# Shaping a minibinder for a Hymenobacter KTSC protein

A lone phenylalanine, set on a strand, stands out in the binding site of our target, a KTSC domain-containing protein from Hymenobacter. The rest of the site takes in neighboring strand residues, a helical stretch and a loop near the C-terminus.

Target sequence: MPYSLQTFQSIPFEQQVTVVWNEGKYIATRYEEEDTVGLYHMDGGFFVELYYDSYQNKMVERTNSFSDPEGLEDYTPYVKLNDLM

Starting minibinder, 92 residues: PEKILLTLEIEAKDHPEIFNNKEKLKEFIEVNKIFLEALGEYYKRKYQLEYKSEGIKVAVKLSEDKLTLYVGDDTLSGIDEVELTNPLTINN

In silico complex, binder last:
Amino acid sequence: MPYSLQTFQSIPFEQQVTVVWNEGKYIATRYEEEDTVGLYHMDGGFFVELYYDSYQNKMVERTNSFSDPEGLEDYTPYVKLNDLM
Amino acid sequence: PEKILLTLEIEAKDHPEIFNNKEKLKEFIEVNKIFLEALGEYYKRKYQLEYKSEGIKVAVKLSEDKLTLYVGDDTLSGIDEVELTNPLTINN
């Protein structure tokens, strides 16, 4: 049974990372000033970002999970936004 | 009138392990459809775009060297006709 967003957010950080590594489907990578961020989609219908410290062995330092599409705004460079009608 | 909101192009050369494996390519297409639908919904809300019927639609165009996904609404004609009939068929 796939994790719901609410259940996923209730489990400890290390379990969140393990779940994403085992069950998440990779979409894209974006870069913040000090972090590399991997975007994944979970079978329960939500997204998870894994933040990697770019300066220290790329260990996951935190997660961000959300179902609201607003969280995807930073991934606009991966698409071409066409005519707005 | 065509209302293409977003276009995502993914070149096969950038993902050789995926495009050489039909099962992985199928999964890759599915997750990118989900991603693009969500992003399309975000921009639909942000710019208050008018969409008919069921709102955001995704069309898929697959060729030997690239995968193209389009997001728009039900008024998309000519773009989706081939991909809508068999959008995710990946054969050996």

The binder lays its second helix across the site and pairs its first strand with the target's loop. All structures and binding effects here are predictions from modelled interfaces, not measurements. Each mutant is built on the best design so far, called the reference, and compared with it. Mutations always refer to the binder.

1. Once Phe35→Tyr + Tyr42→Leu is in the sequence, predicted affinity is lower. Both sit on the second helix. Phe35 nestles among target Ile27, Leu39, Leu72 and Tyr75, and tyrosine there loses the Tyr75 contact. Leu42 still lies against target Pro69, Glu70 and Glu73 but cannot make Tyr42's hydrogen bond to Glu73. A hydroxyl has entered a greasy pocket and left a polar patch, and either change could be costly.

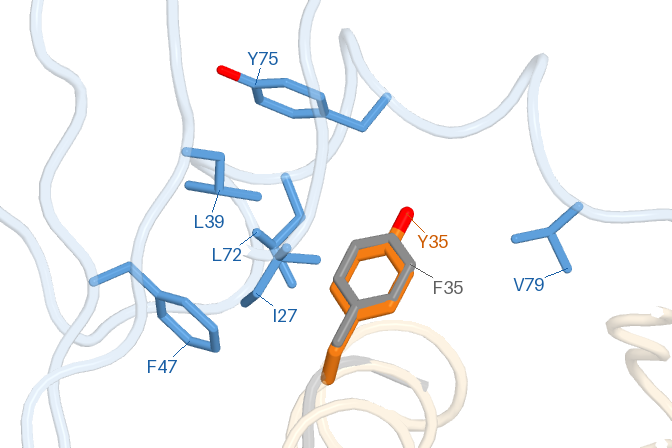
Phe35→Tyr among target Ile27, Leu39, Leu72 and Tyr75, with the old side chain gray, the new one orange and target residues blue. In every panel, a dashed line is a polar contact in that particular model; the text counts only contacts that most of the models share.

2. For the Leu49→Lys mutant, binding probably persists unchanged. This loop leucine only grazes target Leu84, and lysine finds no lasting partner. On the binder's helix, Tyr42 gains contact with target Thr76, while Tyr43's hydrogen bond to Thr76 and Lys46's salt bridge to target Glu73 disappear at no evident net cost.

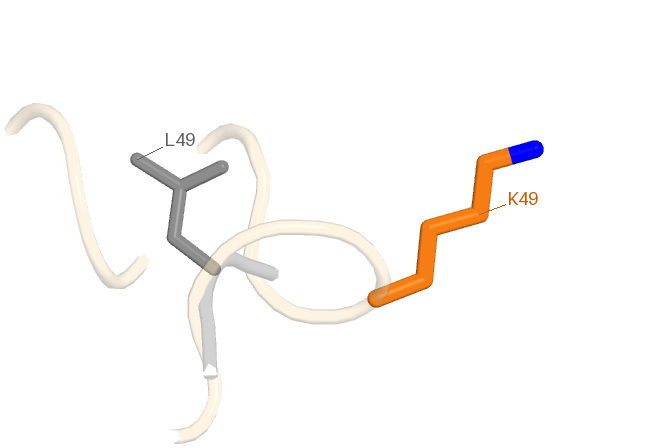
Leu49→Lys, with the old binder overlaid on the new pose and no target residue close enough to draw.

3. Leu8→Ile is predicted to hurt binding. On the first strand, isoleucine keeps leucine's contact with target Val79 and adds Tyr78, but binder Leu5 slips off target Leu81. Branching nearer the backbone may shift how the strand sits.

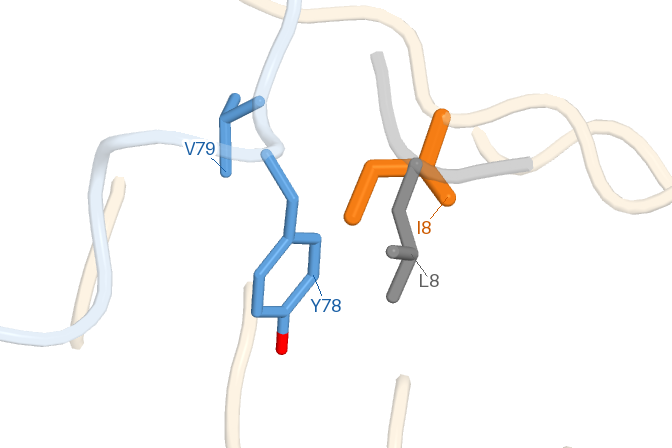
Leu8→Ile beside target Tyr78 and Val79.

4. Binding strength for Ala38→Val + Tyr42→Phe is computed to be far lower than for the reference. The model cannot place this binder reliably, so there are no new contacts to read. Valine may crowd target Phe47, where the small Ala38 rests, and phenylalanine lacks Tyr42's hydrogen-bonding hydroxyl. Their effects cannot be separated.

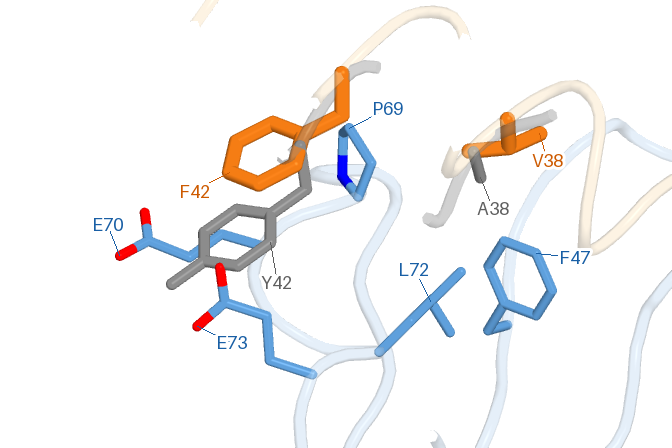
Ala38→Val + Tyr42→Phe near target Phe47, Pro69, Leu72 and Glu73.

5. The Leu39→Met mutant's predicted affinity rises above the reference. From the middle of the second helix, methionine keeps leucine's contacts with target Leu72 and Val79 and also reaches Thr76. Its longer, flexible chain plausibly fits this surface more closely. Binder Tyr42 settles against Thr76 too, and the gain comes even though Tyr42 and Tyr43 lose their hydrogen bonds to target Glu73 and Thr76. This becomes the reference.

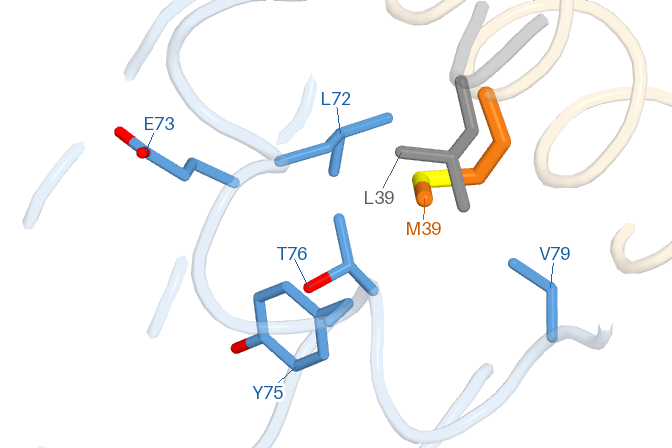
Leu39→Met against target Leu72, Thr76 and Val79.

6. With Glu27→Asp in place, expected affinity is unchanged. Glutamate on the second helix touches target Lys25, while the shorter aspartate makes no consistent contact. That touch appears to be worth little.

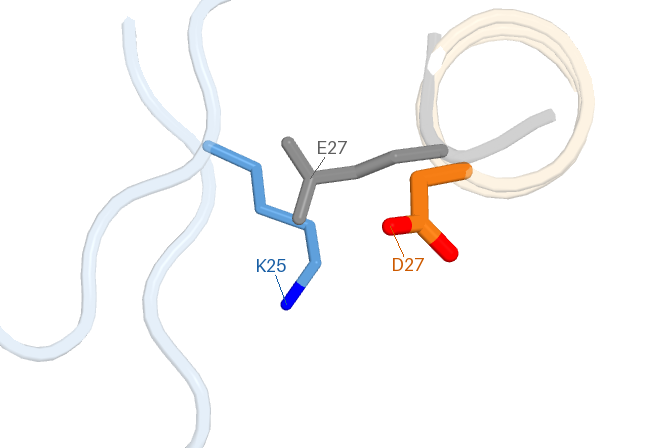
Glu27→Asp near target Lys25.

7. For Val31→Ala + Lys52→Gly, modelled binding improves. Val31, on the second helix, meets target Lys25, Ile27 and His41, whereas alanine keeps only Lys25. Loop position 52 stays off the target either way. Fewer contacts do not explain a gain, though alanine does suit a helix better than valine. Both mutations carry forward, with neither singled out.

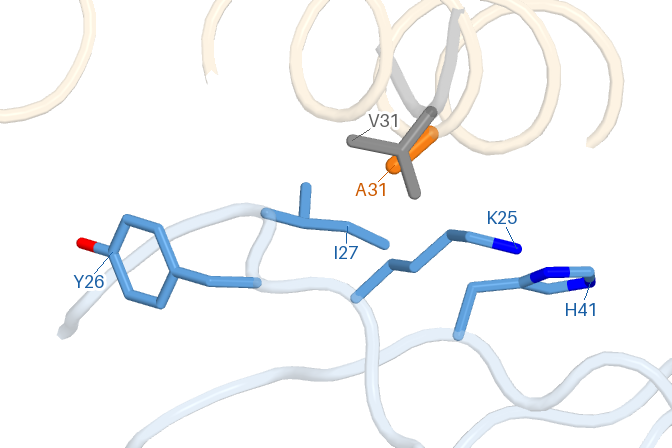
Val31→Ala beside target Lys25, Ile27 and His41.

8. Glu27→Asp + Ala38→Ser is predicted neither to help nor to hurt. Aspartate touches target Lys25 this time, and serine rests on target Phe47 as alanine does. There seems to be room for a small hydroxyl beside that ring.

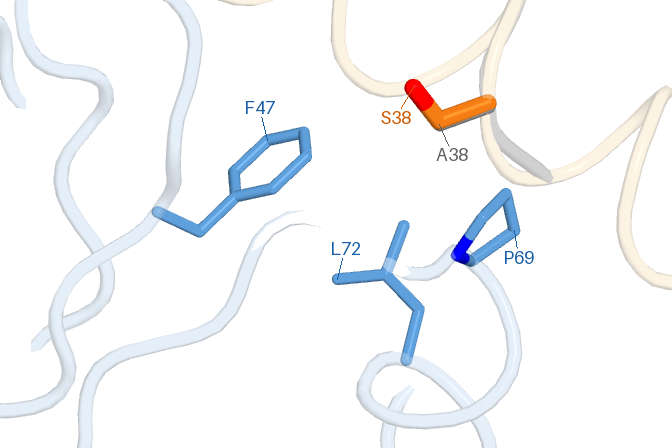
Ala38→Ser near target Phe47, Pro69 and Leu72.

9. Computed binding for Asn32→Gln + Tyr43→Phe is level with the reference. Both are on the second helix. Asparagine merely brushes target Ile27, while the longer glutamine hydrogen-bonds to its backbone. Phe43 keeps tyrosine's contacts with target Thr76 and Leu81 and adds Val79, which binder Met39 loses. The ring may matter more than the hydroxyl at 43.

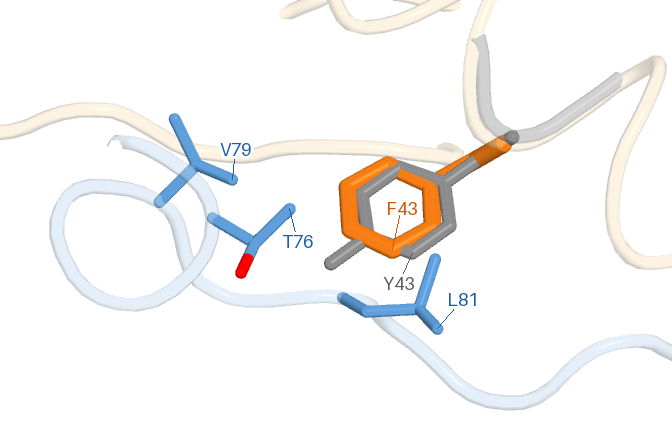
Tyr43→Phe against target Thr76, Val79 and Leu81.

10. For Leu5→Lys + Asn32→Gln + Ala38→Gly + Met39→Leu, predicted affinity stays level. Lys5 gives up packing on target Leu81 and lies against Asn82, keeping their backbone hydrogen bond. Gln32 again bonds to target Ile27, while Gly38 leaves target Phe47 and only skims Pro69 and Leu72. Leucine at 39 here matches methionine's reach to target Leu72, Tyr75, Thr76 and Val79. Gains and losses may be cancelling.

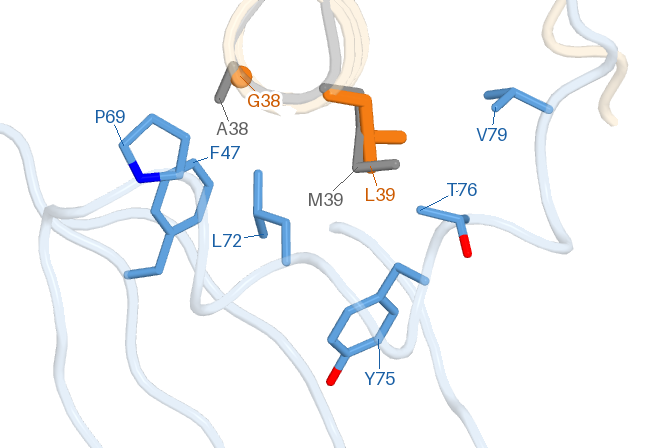
Met39→Leu + Ala38→Gly near target Phe47, Leu72, Tyr75, Thr76 and Val79.

11. Once Glu27→Asp alone is added to the current reference, predicted affinity holds steady. Both acids touch target Lys25, so a carbon's difference in length seems unimportant.

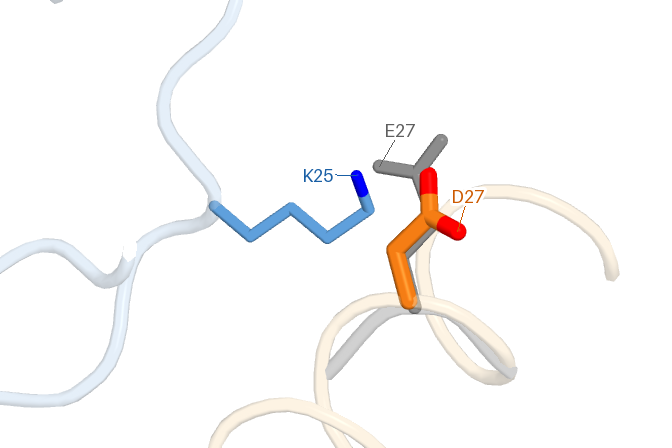
Glu27→Asp beside target Lys25.

12. For Glu27→Asp + Leu36→Ala + Ala38→Ser + Glu81→Phe, binding probably improves. Asp27 and Ser38 retain their contacts with target Lys25 and Phe47. Trimming Leu36, on the same helix, removes its contact with target Val79, which binder Leu6 now reaches, and binder Ala31 picks up target Ile27. Position 81, on the third helix, has no target partner before or after. The changes at 27 and 38 were neutral together earlier, which hints at 36 or 81, but neither is isolated. All four enter the reference.

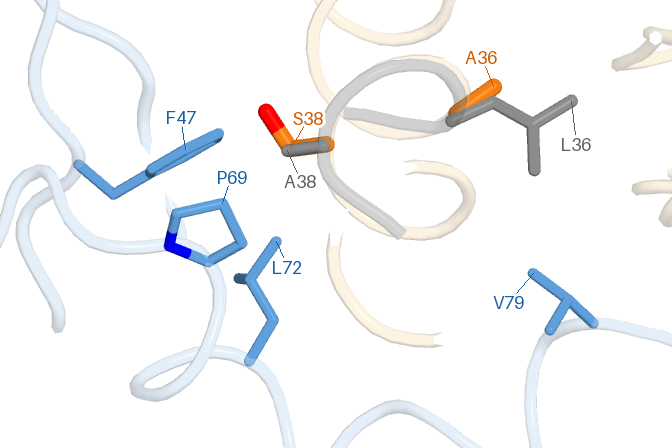
Ala38→Ser + Leu36→Ala near target Phe47, Leu72 and Val79.

13. Asp74→Glu neither helps nor hurts computed binding. Neither acid engages the target from this loop. Binder Arg45 and Leu49 drift from target Pro69 and Leu84, apparently without penalty.

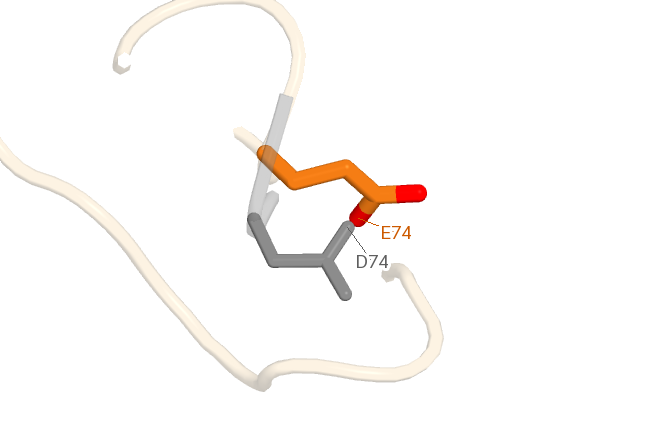
Asp74→Glu, with no target residue close enough to draw.

14. Modelled binding strength for Asn21→Asp is about that of the reference. The added charge sits in a loop with no stable target contact. Binder Leu49 again lets go of target Leu84, suggesting a marginal interaction.

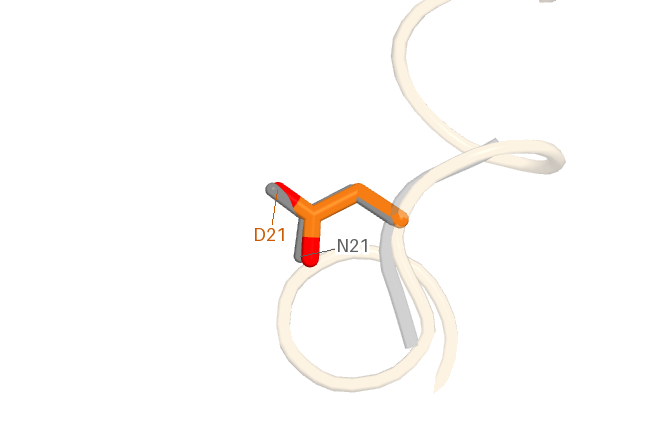
Asn21→Asp, with no target residue in drawing range.

15. The Phe35→Gln + Leu49→Ser mutant's predicted affinity sinks far below the reference. The binder adopts a different pose. Gln35 abandons the pocket of target Ile27, Leu39, Leu72 and Tyr75, instead hydrogen-bonding to target Tyr40 and touching Tyr52. Ser49 loses target Leu84. Since that contact has looked dispensable, replacing the hydrophobic ring with a polar amide is the likelier cause.

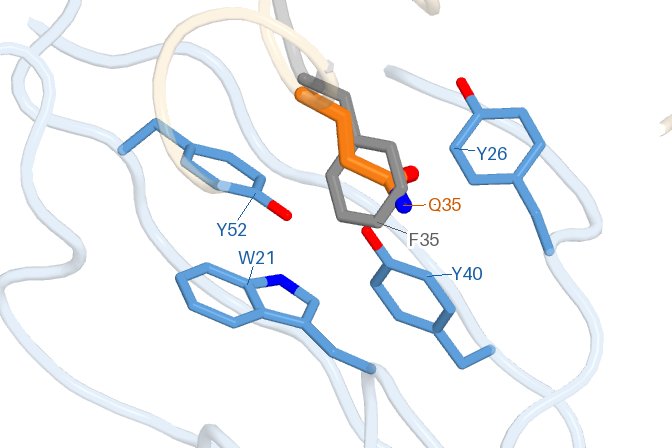
Phe35→Gln near target Trp21, Tyr26, Tyr40 and Tyr52, with the old binder overlaid on the new pose.

16. With Asn21→Asp + Glu37→Gln in the sequence, expected affinity is unchanged. Neither the loop site nor position 37 on the second helix engages the target, so moving a charge between them seems harmless. Binder Arg45 trades packing on target Pro69 for a salt bridge to Glu70.

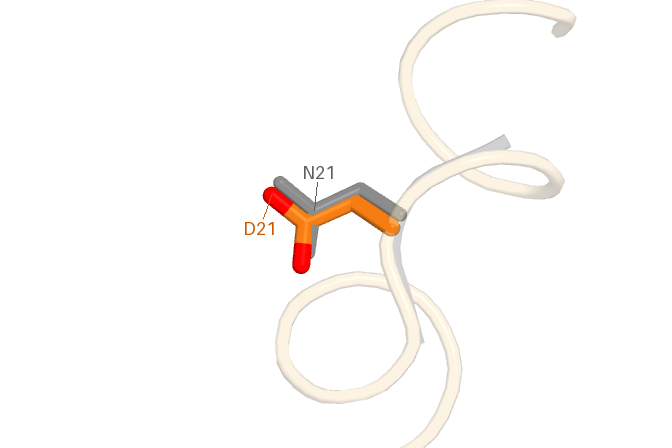
Asn21→Asp, with no target residue near enough to show.

17. For Glu37→Gln + Asp74→Glu, binding probably stays as it is. Old and new side chains alike lack regular target partners, and binder Arg45 again leaves target Pro69 with little apparent effect.

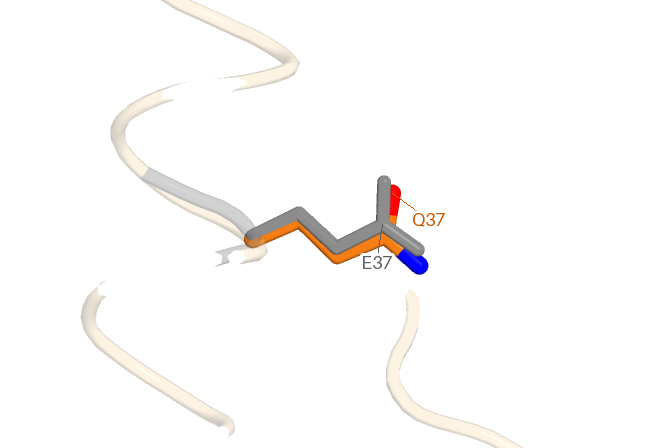
Glu37→Gln, with no target residue close enough to draw.

18. Met39→Leu, on its own, is predicted to hurt binding. Leucine holds target Leu72 and Val79 but loses Tyr75 and Thr76, and binder Glu41, Tyr42 and Arg45 shed packing along the target helix. Binder Tyr42 and Lys46 regain polar links to target Glu73, and binder His15 meets target Tyr26, without making up the difference. Methionine appears to pack better here, though mutant 10 suggests that other changes can compensate.

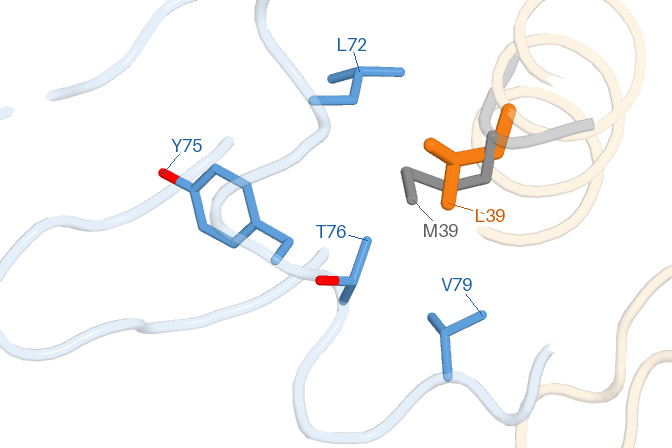
Met39→Leu against target Leu72, Tyr75, Thr76 and Val79.

19. Computed binding strength for Leu6→Phe + Phe35→Leu is far below the reference. No dependable pose emerges. Phenylalanine may be too bulky where Leu6, on the first strand, meets target Val79, and leucine may underfill the pocket that Phe35 occupies. Either or both could be responsible.

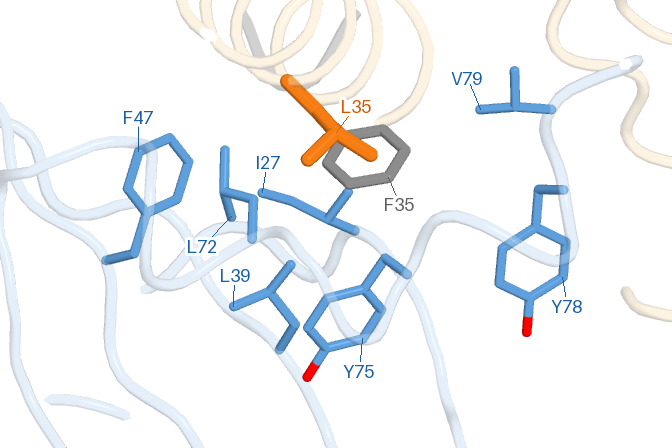
Phe35→Leu near target Ile27, Leu39, Leu72 and Tyr75.

The best design overall is mutant 12, carrying Glu27→Asp + Val31→Ala + Leu36→Ala + Ala38→Ser + Leu39→Met + Lys52→Gly + Glu81→Phe. It is predicted to bind far better than the starting design, with a confidently modelled interface.

Final sequence: PEKILLTLEIEAKDHPEIFNNKEKLKDFIEANKIFAESMGEYYKRKYQLEYGSEGIKVAVKLSEDKLTLYVGDDTLSGIDFVELTNPLTINN

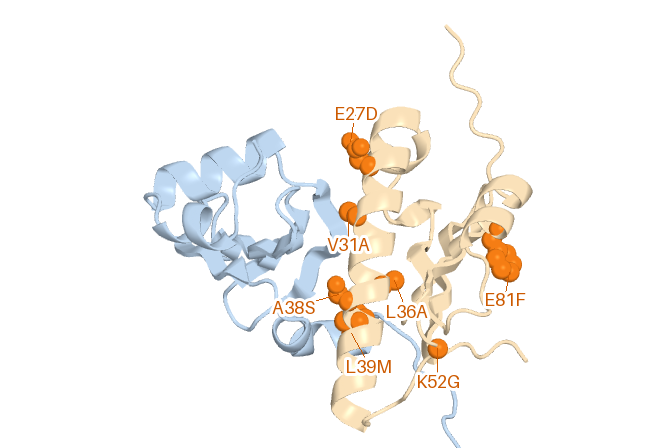
The final complex, with the target pale blue, the binder pale orange and side chains that differ from the start shown as orange spheres.

For this target, the predictions favor a hydrophobic helix face backed by a paired strand. Phenylalanine at binder position 35 fills the pocket of target Ile27, Leu39, Leu72 and Tyr75, and methionine at 39 spans target Leu72, Tyr75, Thr76 and Val79. Tyr42 and an aromatic ring at 43 extend that packing, with Arg45 pairing with target Asp68. Small residues suit position 38, against target Phe47, and alanine is accommodated at 31 and 36. On the strand, Leu5 and Thr7 make backbone hydrogen bonds to target Asn82 and Lys80, while Leu6 and Leu8 cover target Val79.

The predictions disfavor isoleucine at 8 and leucine at 39. They also argue against replacing Phe35 or Tyr42, or putting valine at 38 or phenylalanine at 6, although those changes were only seen in pairs. Conservative polar swaps at 21, 27, 37 and 74 make little difference, and close packing appears more valuable than extra hydrogen bonds or salt bridges.